# Editing a minibinder against a Bacteroidota DUF2004 domain-containing protein

Target sequence: MTNYLLPPFGQINLASLNEEYNAVVELDGHSISLDINFEKTTIEENLINIIKQFIENIPKFDKQNIVSILNEYNDENGETVKRYIDFHIEEYAQSELVKLIDYGNTAIAAEEQLLNKLKLERVGFYPDGKYDAESFAIFDYTFEGNVYLDGVRTITDQIIAVKTDSKGELEYLAWES

Starting minibinder, 63 residues: MRSSVLRISFEVPVEDAREAIRRIAELRERYAELTGDPDYKRDFRRSYEFRGDVVHIVILIVL

Modelled complex:
């Protein structure tokens, strides 16, 4: 079978793959982008079925990933999310972060306000190791409102990446861009 | 039509991480200027993983 219907990407030719497929979907009232990256020009139907199933479970995996991010932030030995948050506090002017942080609110630390703004923006799939990827999927988290305007991010180019296997189970977290 | 990649990985002490991140951001901007690559964010990737007293840094460039 050469033509395969894969929502939200549409028809995919399993015997003549493009390097990349892109789509946009809605999640909990906001848009996220999806991309699939192929090293090879062909794929077995069972692997594309795994991708389809994964896509259907993205809302569940997103909730799991937020828990993983918060757990790592609160872990005394975890430093990736803390360093990511602290970087923005230390390196950005308050005028650059005013959309995210209510500086008049002394009840909630700026770091906690930023942490609570992390939202899923993209899921990337690497089913055959394109770009030497070691993980099946990567979920990109950045601050709510960090959009593109004229090809430039309005806040930051930095993300927290949650890297998972094909079942959506956490492999590790990284700070990326 | 298939891309190749250049992968550079190394570690720095965690106390040097802020400067390293800053310098790598500058390097990416220089890459964008020199190549004119409209997809430079896809083609120049950066990853930081903090492992106690070091940070693991990966730079991946799509050629």
């Amino acid at each position: 079978m050469t033509n395969y219907l894969l929502p939200p990407f549409g028809q995919i030719n399993l015997a003549s793959l493009n390097e990349e497929y892109n789509a946009v979907v809605e999640l909990d009232g906001h848009s996220i982008s999806l991309d699939i990256n192929f090293e090879k020009t062909t794929i077995e139907e069972n692997l594309i079925n795994i991708i389809k199933q994964f896509i259907e479970n993205i809302p569940k995996f997103d909730k799991q990933n937020i828990v993983s991010i918060l757990n790592e932030y609160n872990d005394e030995n975890g430093e990736t999310v803390k360093r990511y948050i602290d970087f923005h506090i230390e390196e950005y002017a308050q005028s650059e972060l005013v959309k995210l942080i209510d500086y008049g609110n002394t009840a909630i630390a700026a770091e906690e306000q930023l942490l609570n703004k992390l939202k899923l923006e993209r899921v990337g799939f690497y089913p055959d190791g394109k770009y030497d990827a070691e993980s099946f999927a990567i979920f990109d988290y950045t601050f709510e409102g960090n959009v593109y305007l004229d090809g430039v991010r309005t806040i930051t180019d930095q993300i927290i990446a949650v890297k998972t296997d094909s079942k959506g189970e956490l492999e590790y977290l990284a700070w990326e861009s | 039509m298939r891309s190749s990649v250049l992968r550079i990985s190394f570690e720095v002490p965690v106390e040097d991480a802020r400067e390293a991140i800053r310098r790598i951001a500058e390097l990416r901007e220089r890459y964008a200027e020199l190549t004119g690559d409209p997809d430079y964010k896809r083609d120049f990737r950066r990853s930081y993983e903090f492992r106690g007293d070091v940070v693991h840094i990966v730079i991946l460039i799509v050629l």

The site was an exposed strand edge with acidic and aromatic patches around it. Binder strand 2 paired with the backbone of target W175 and S177, while binder helix 1 lay against target F87, E90 and E91. Binder strands 1 and 3 met target Y131, and the binder's N-terminus reached target E19.

Every structure and binding outcome here was computed, not measured. Each design was built on the incumbent, meaning the best design up to that point.

## D39H

Binder D39 sat in a loop with no steady target contact. The D39H variant was predicted to bind more tightly than the starting design and became the incumbent. H39 rested against target G151 and V152, which may have outweighed losses elsewhere, including binder K41's salt bridge to target D157.

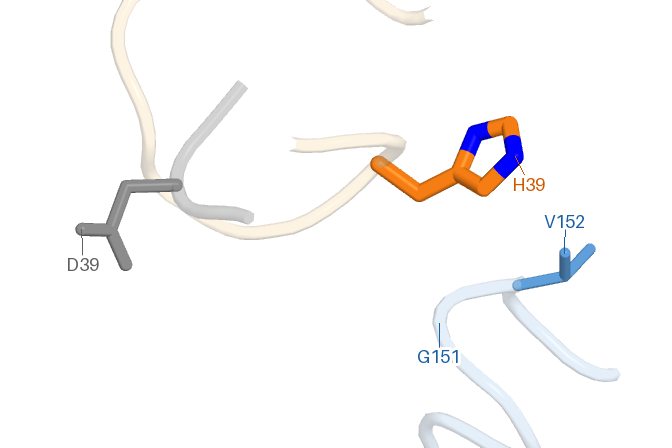
D39H near target G151 and V152, with the old binder overlaid on the new pose (old side chain gray, new orange, target residues blue). Here and below, any dashes link polar atoms that lie close in one sampled model; the description keeps to bonds found in a majority of the models.

## R46V

In binder strand 2, R46 formed a salt bridge with target D157 and hydrogen-bonded to target S177. R46V was expected to strengthen the complex greatly, and it was kept. Valine retained only the backbone pairing, while binder K41 gained a hydrogen bond to target G151. Valine's preference for strands may have steadied the paired edge.

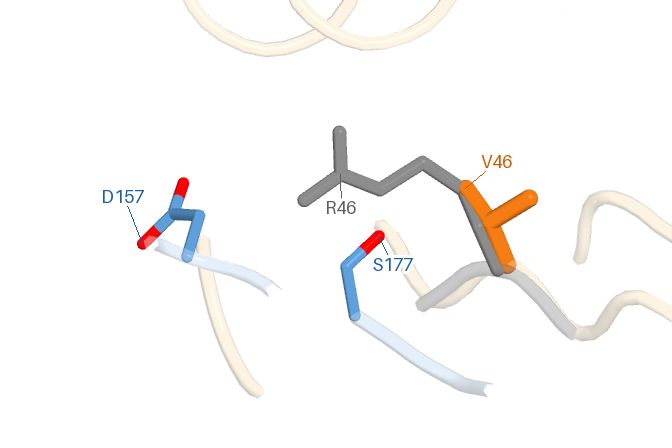
R46V beside target D157 and S177.

## D16R, K41Q and V46R

Binder D16, in helix 1, had no steady contact, K41 touched target Y148 and G151, and V46 paired with target S177. The model said these edits weakened the interface greatly, so they were dropped. R16 found no partner, Q41 hydrogen-bonded to target Y148, and R46 regained target D157. Given the isolated R46V result, the returning arginine was the likeliest cause.

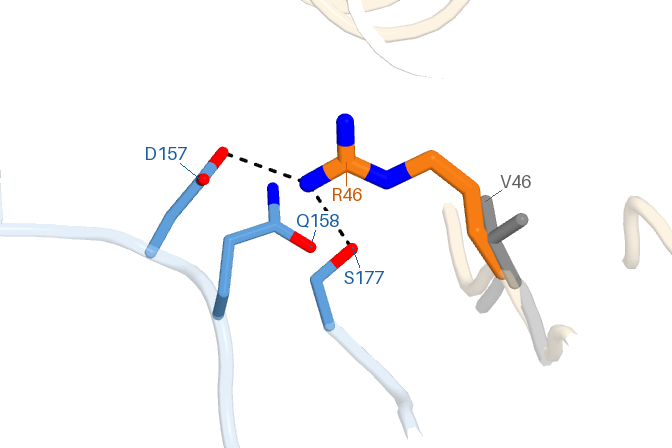
V46R with target D157, Q158 and S177.

## I21L, R28K and Y40M

On binder helix 1, I21 lay against target F87 and W175, and R28 bridged to target D157. Binder loop residue Y40 grazed target G151 and D157. With these edits, predicted binding weakened, and the incumbent stayed. L21 kept both aromatic neighbors, but K28 lost the bridge and M40 had no steady contact. Lysine's shorter reach may have contributed.

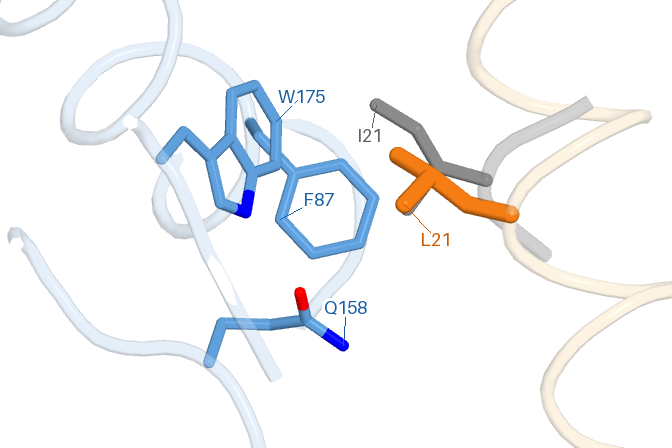
I21L among target F87, Q158 and W175.

## M1F, V5E and R45K

Binder M1 brushed target E19, V5 in strand 1 touched target Y131, and R45 in strand 2 bridged to target E176. This variant was predicted to bind less tightly than the incumbent and was discarded. F1 remained peripheral, E5 hardly reached target Y131, and K45 lost the bridge while staying near target R122, plausibly leaving that repulsion uncompensated.

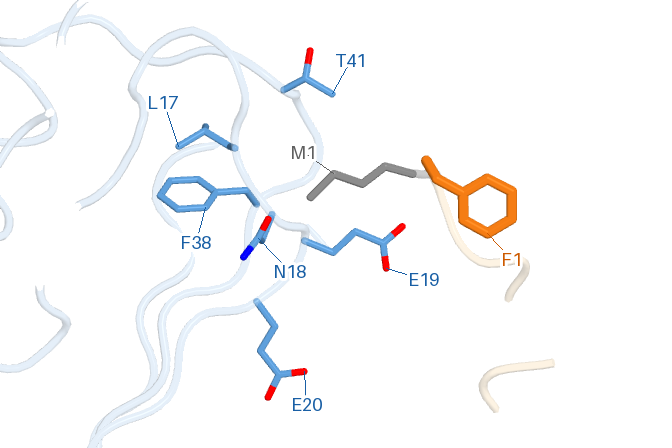
M1F near target E19, F38 and T41.

## S3T, V5S and Y48R

Binder S3 hydrogen-bonded to target E19 and K130, V5 met target Y131, and Y48 paired with and leaned on target W175. The edits were expected to weaken the complex and were not kept. T3 lost target K130, while S5 and R48 kept their partners. Binder R18 and I21 both lost their packing against target F87, a possible cause.

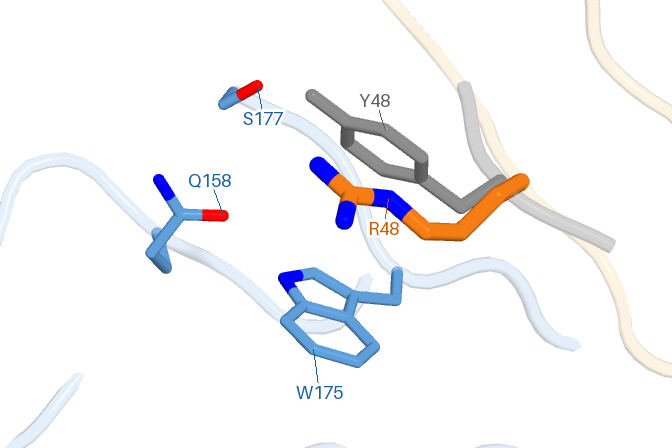
Y48R beside target Q158, W175 and S177.

## M1E, A25S and R51D

Binder M1 skimmed target E19, while A25 in helix 1 and R51 in strand 2 had no steady contacts. The model said these edits strengthened the interface, and all were carried forward. S25 hydrogen-bonded to target Q158, and binder R45 gained a bridge to target D140. Either might have helped, whereas E1 and D51 made only glancing contacts.

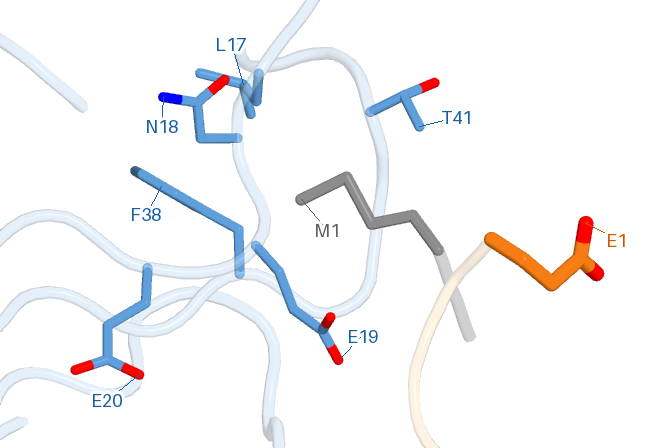
M1E near target E19, F38 and T41.

## R18K, I21F and F50Y

Binder R18, in helix 1, touched target F87 and bridged to target E90 and E91. I21 met target F87 and W175, and F50, in strand 2, met target E79, R83 and W175. With these edits, computed binding weakened sharply, and the incumbent stood. K18 kept only target E91, F21 kept both neighbors, and Y50 lost target E79. Binder R22, S25 and R28 also lost polar contacts, suggesting a disturbed helix.

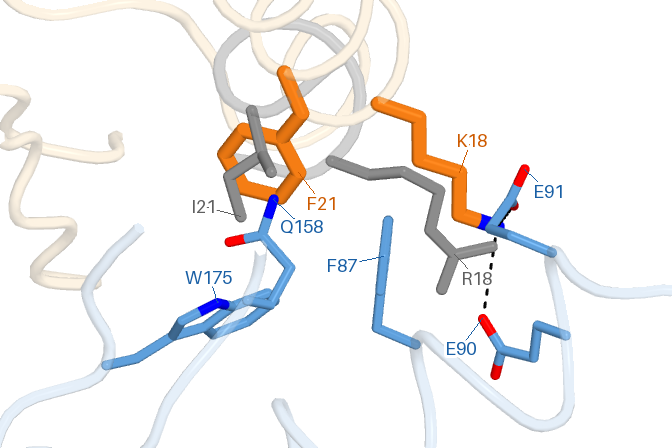
R18K and I21F with target F87, E90, E91 and W175.

## K41H, D43Q and L60T

In the binder loop, K41 grazed target V152 and D43 had no steady partner, while L60 in strand 3 rested on target Y131. The variant was predicted to bind less tightly than the incumbent and was dropped. H41 brushed target Y148, and neither Q43 nor T60 held a contact. Losing the tyrosine packing, along with both of binder R45's salt bridges, probably hurt.

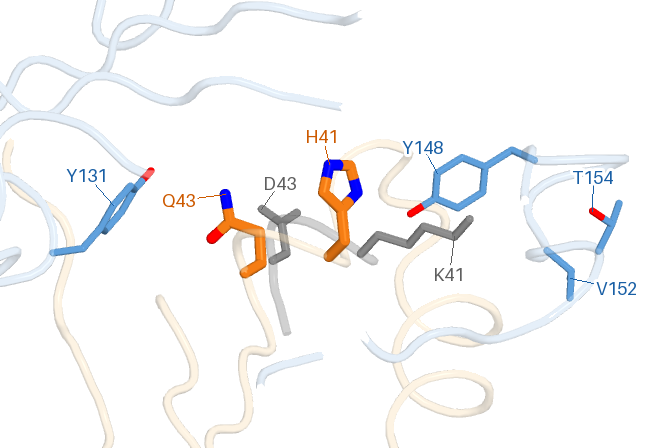
K41H and D43Q with target Y131, Y148 and V152.

## I21Y, E49Y and G52R

Binder I21 touched target F87 and W175, E49 in strand 2 hydrogen-bonded to target Y172, and loop residue G52 hydrogen-bonded to target E79. These edits were expected to weaken the complex greatly and were rejected. Y21 traded target W175 for Q158, Y49 contacted target K163, Y172 and A174, and R52 lost the hydrogen bond. As with I21F, a ring may have been too bulky at position 21.

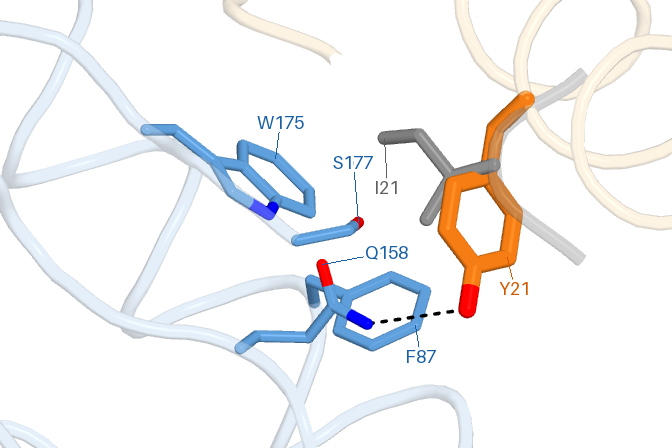
I21Y among target F87, Q158 and W175.

## I24L, K41H and E49F

Binder I24, in helix 1, had no steady contact, K41 skimmed target V152, and E49 hydrogen-bonded to target Y172. The model said the interface strengthened, making this the incumbent. L24 stayed off the target, H41 settled against target Y148, and F49 covered target Y172 and A174. The added packing plausibly helped, though K41H and an aromatic at 49 had each appeared in a losing design.

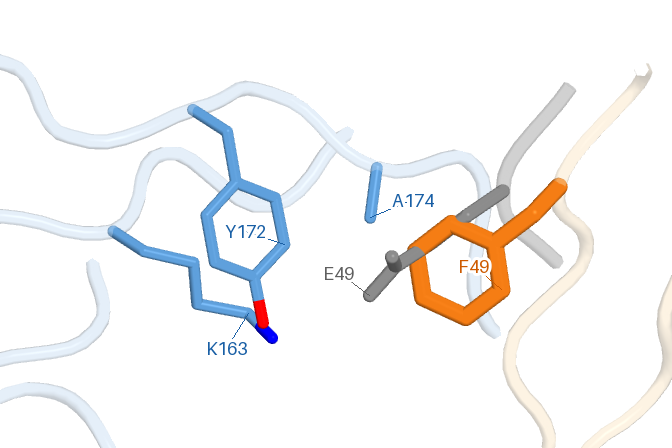
E49F beside target K163, Y172 and A174.

## E1D, R42E and F50V

Binder E1 grazed target E19, loop residue R42 bridged to target E20 and D35, and F50 touched target E79, R83 and W175. With these edits, predicted binding fell steeply, so none was kept. D1 remained peripheral and V50 lost target W175. E42 bridged to target R122 but faced both acids, so repulsion probably compounded the lost packing.

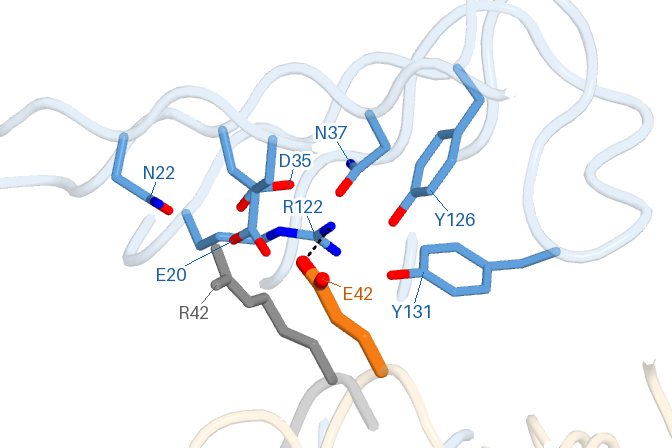
R42E among target E20, N22, D35 and R122.

## R7N, R22Y and R45M

Binder R7, in strand 1, brushed target Y131 and D132. R22, in helix 1, bridged to target E91, and R45 to target D140 and E176. The variant was predicted to bind far less tightly than the incumbent and was discarded. N7 lost contact, while Y22 met target F87 and E91. Neutral M45 could form neither salt bridge, a likely cost.

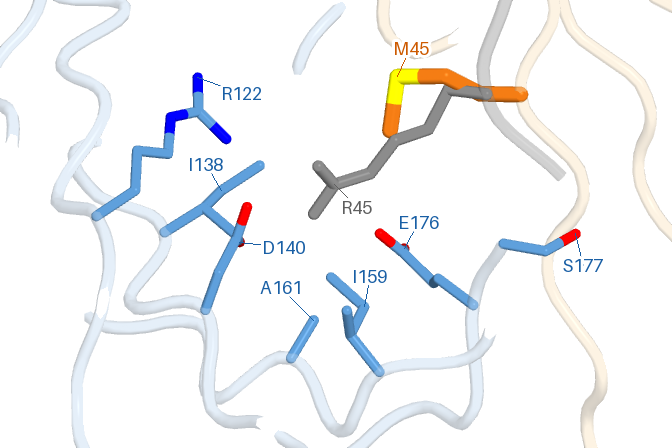
R45M with target R122, D140 and E176.

## R45Y, G52W and V62L

Binder R45 held target D140 and E176, G52 grazed target E79 and R83, and V62 in strand 3 touched target Y131. The edits were expected to weaken the complex, and the incumbent remained. L62 kept its partner and W52 only skimmed target R83. Y45 lost both bridges, again suggesting that this spot favored arginine.

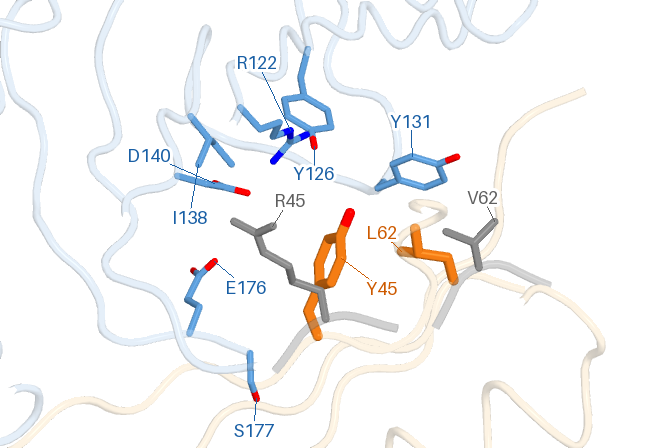
R45Y and V62L with target Y131, D140 and E176.

## V5A, L6V and Y40P

Binder V5 touched target Y131, L6 had no steady contact, and Y40 hydrogen-bonded to the backbone of target G151. The model said the interface strengthened, and the edits were adopted. A5 still met target Y131, while V6 and P40 held no contacts. Binder R28 gained hydrogen bonds to target S177 and binder H41 reached target D157, so the benefit may have been indirect, perhaps through a stiffer loop.

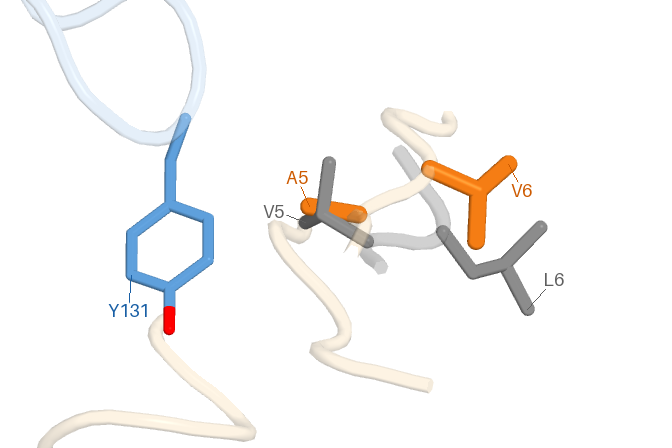
V5A and L6V with target Y131.

## R18D, R28V and L60M

Binder R18 bridged to target E90 and E91, R28 held target D157 and S177, and L60 lay on target Y131. With these edits, modelled binding weakened greatly, and they were dropped. All those contacts disappeared, although D18 found target R83. Removing two arginines that faced acids probably loosened the helix's hold.

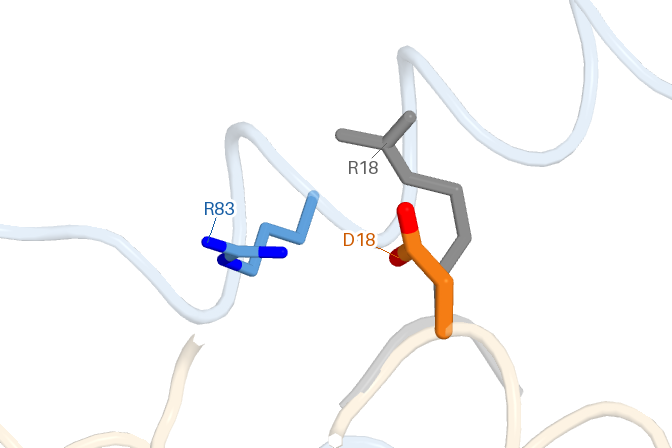
R18D near target R83, with the old binder overlaid on the new pose.

## E1M, S25A and F50Y

Binder E1 brushed target E19, S25 by then hydrogen-bonded to target D157, and F50 touched target R83 and W175. The variant was predicted to bind about as tightly as the incumbent, which stayed. M1 remained peripheral, A25 lost the hydrogen bond, and Y50 kept both neighbors. Unless effects cancelled, that bond was dispensable and either ring suited position 50.

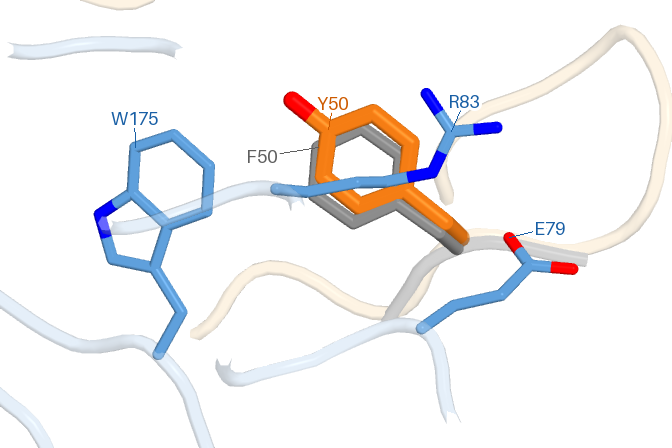
F50Y beside target E79, R83 and W175.

## H41I, R45Y and Y48V

Binder H41 touched target V147, Y148 and D157, R45 bridged to target D140 and E176, and Y48 paired with target W175. These edits were expected to weaken the complex greatly and were rejected. I41 met target Y148 and S177, and V48 preserved the pairing. Y45 again lost both bridges, probably part of the cost.

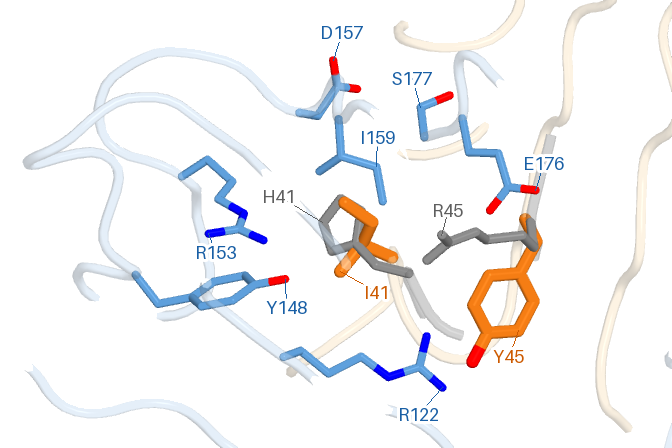
R45Y and H41I with target R122, Y148, D157 and E176.

## The overall best design

The best design emerged from V5A, L6V and Y40P, and also carried M1E, I24L, A25S, D39H, K41H, R46V, E49F and R51D. It had a confidently modelled interface and was predicted to bind far more tightly than the start.

Final sequence: ERSSAVRISFEVPVEDAREAIRRLSELRERYAELTGDPHPHRDFRVSYFFDGDVVHIVILIVL

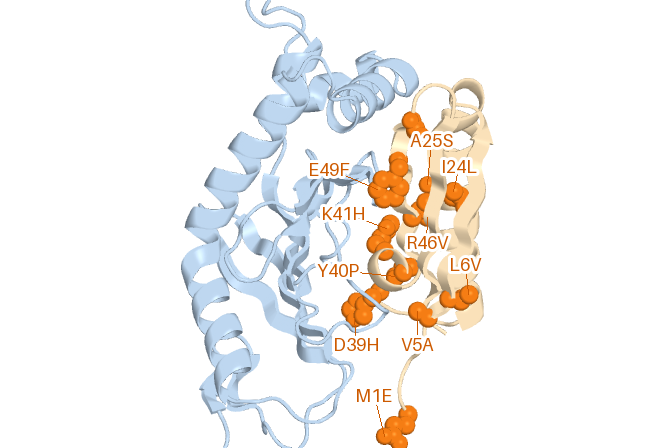
The final complex, with the target pale blue, the binder pale orange and side chains changed from the start as orange spheres.

## What this target wants from a binder

The predictions favored a binder strand paired through positions 46 and 48 to target S177 and W175. Valine at 46 beat arginine despite making fewer contacts. Only that edit and the favorable D39H were tested alone, so the other preferences are inferred from grouped edits.

Around the strand, the predictions favored arginines facing acids: binder R18 at target E90 and E91, R28 at target D157, R42 at target E20 and D35, and R45 at target D140 and E176. Every design replacing one of these fared worse, even when the substitute was lysine.

For packing, they favored isoleucine at binder position 21 against target F87 and W175, phenylalanine or tyrosine at 50, and nonpolar residues at 5, 60 and 62 around target Y131. They argued against acids at binder positions 18 and 42, aromatic rings at 21, and shrinking position 50 until it no longer reached target W175.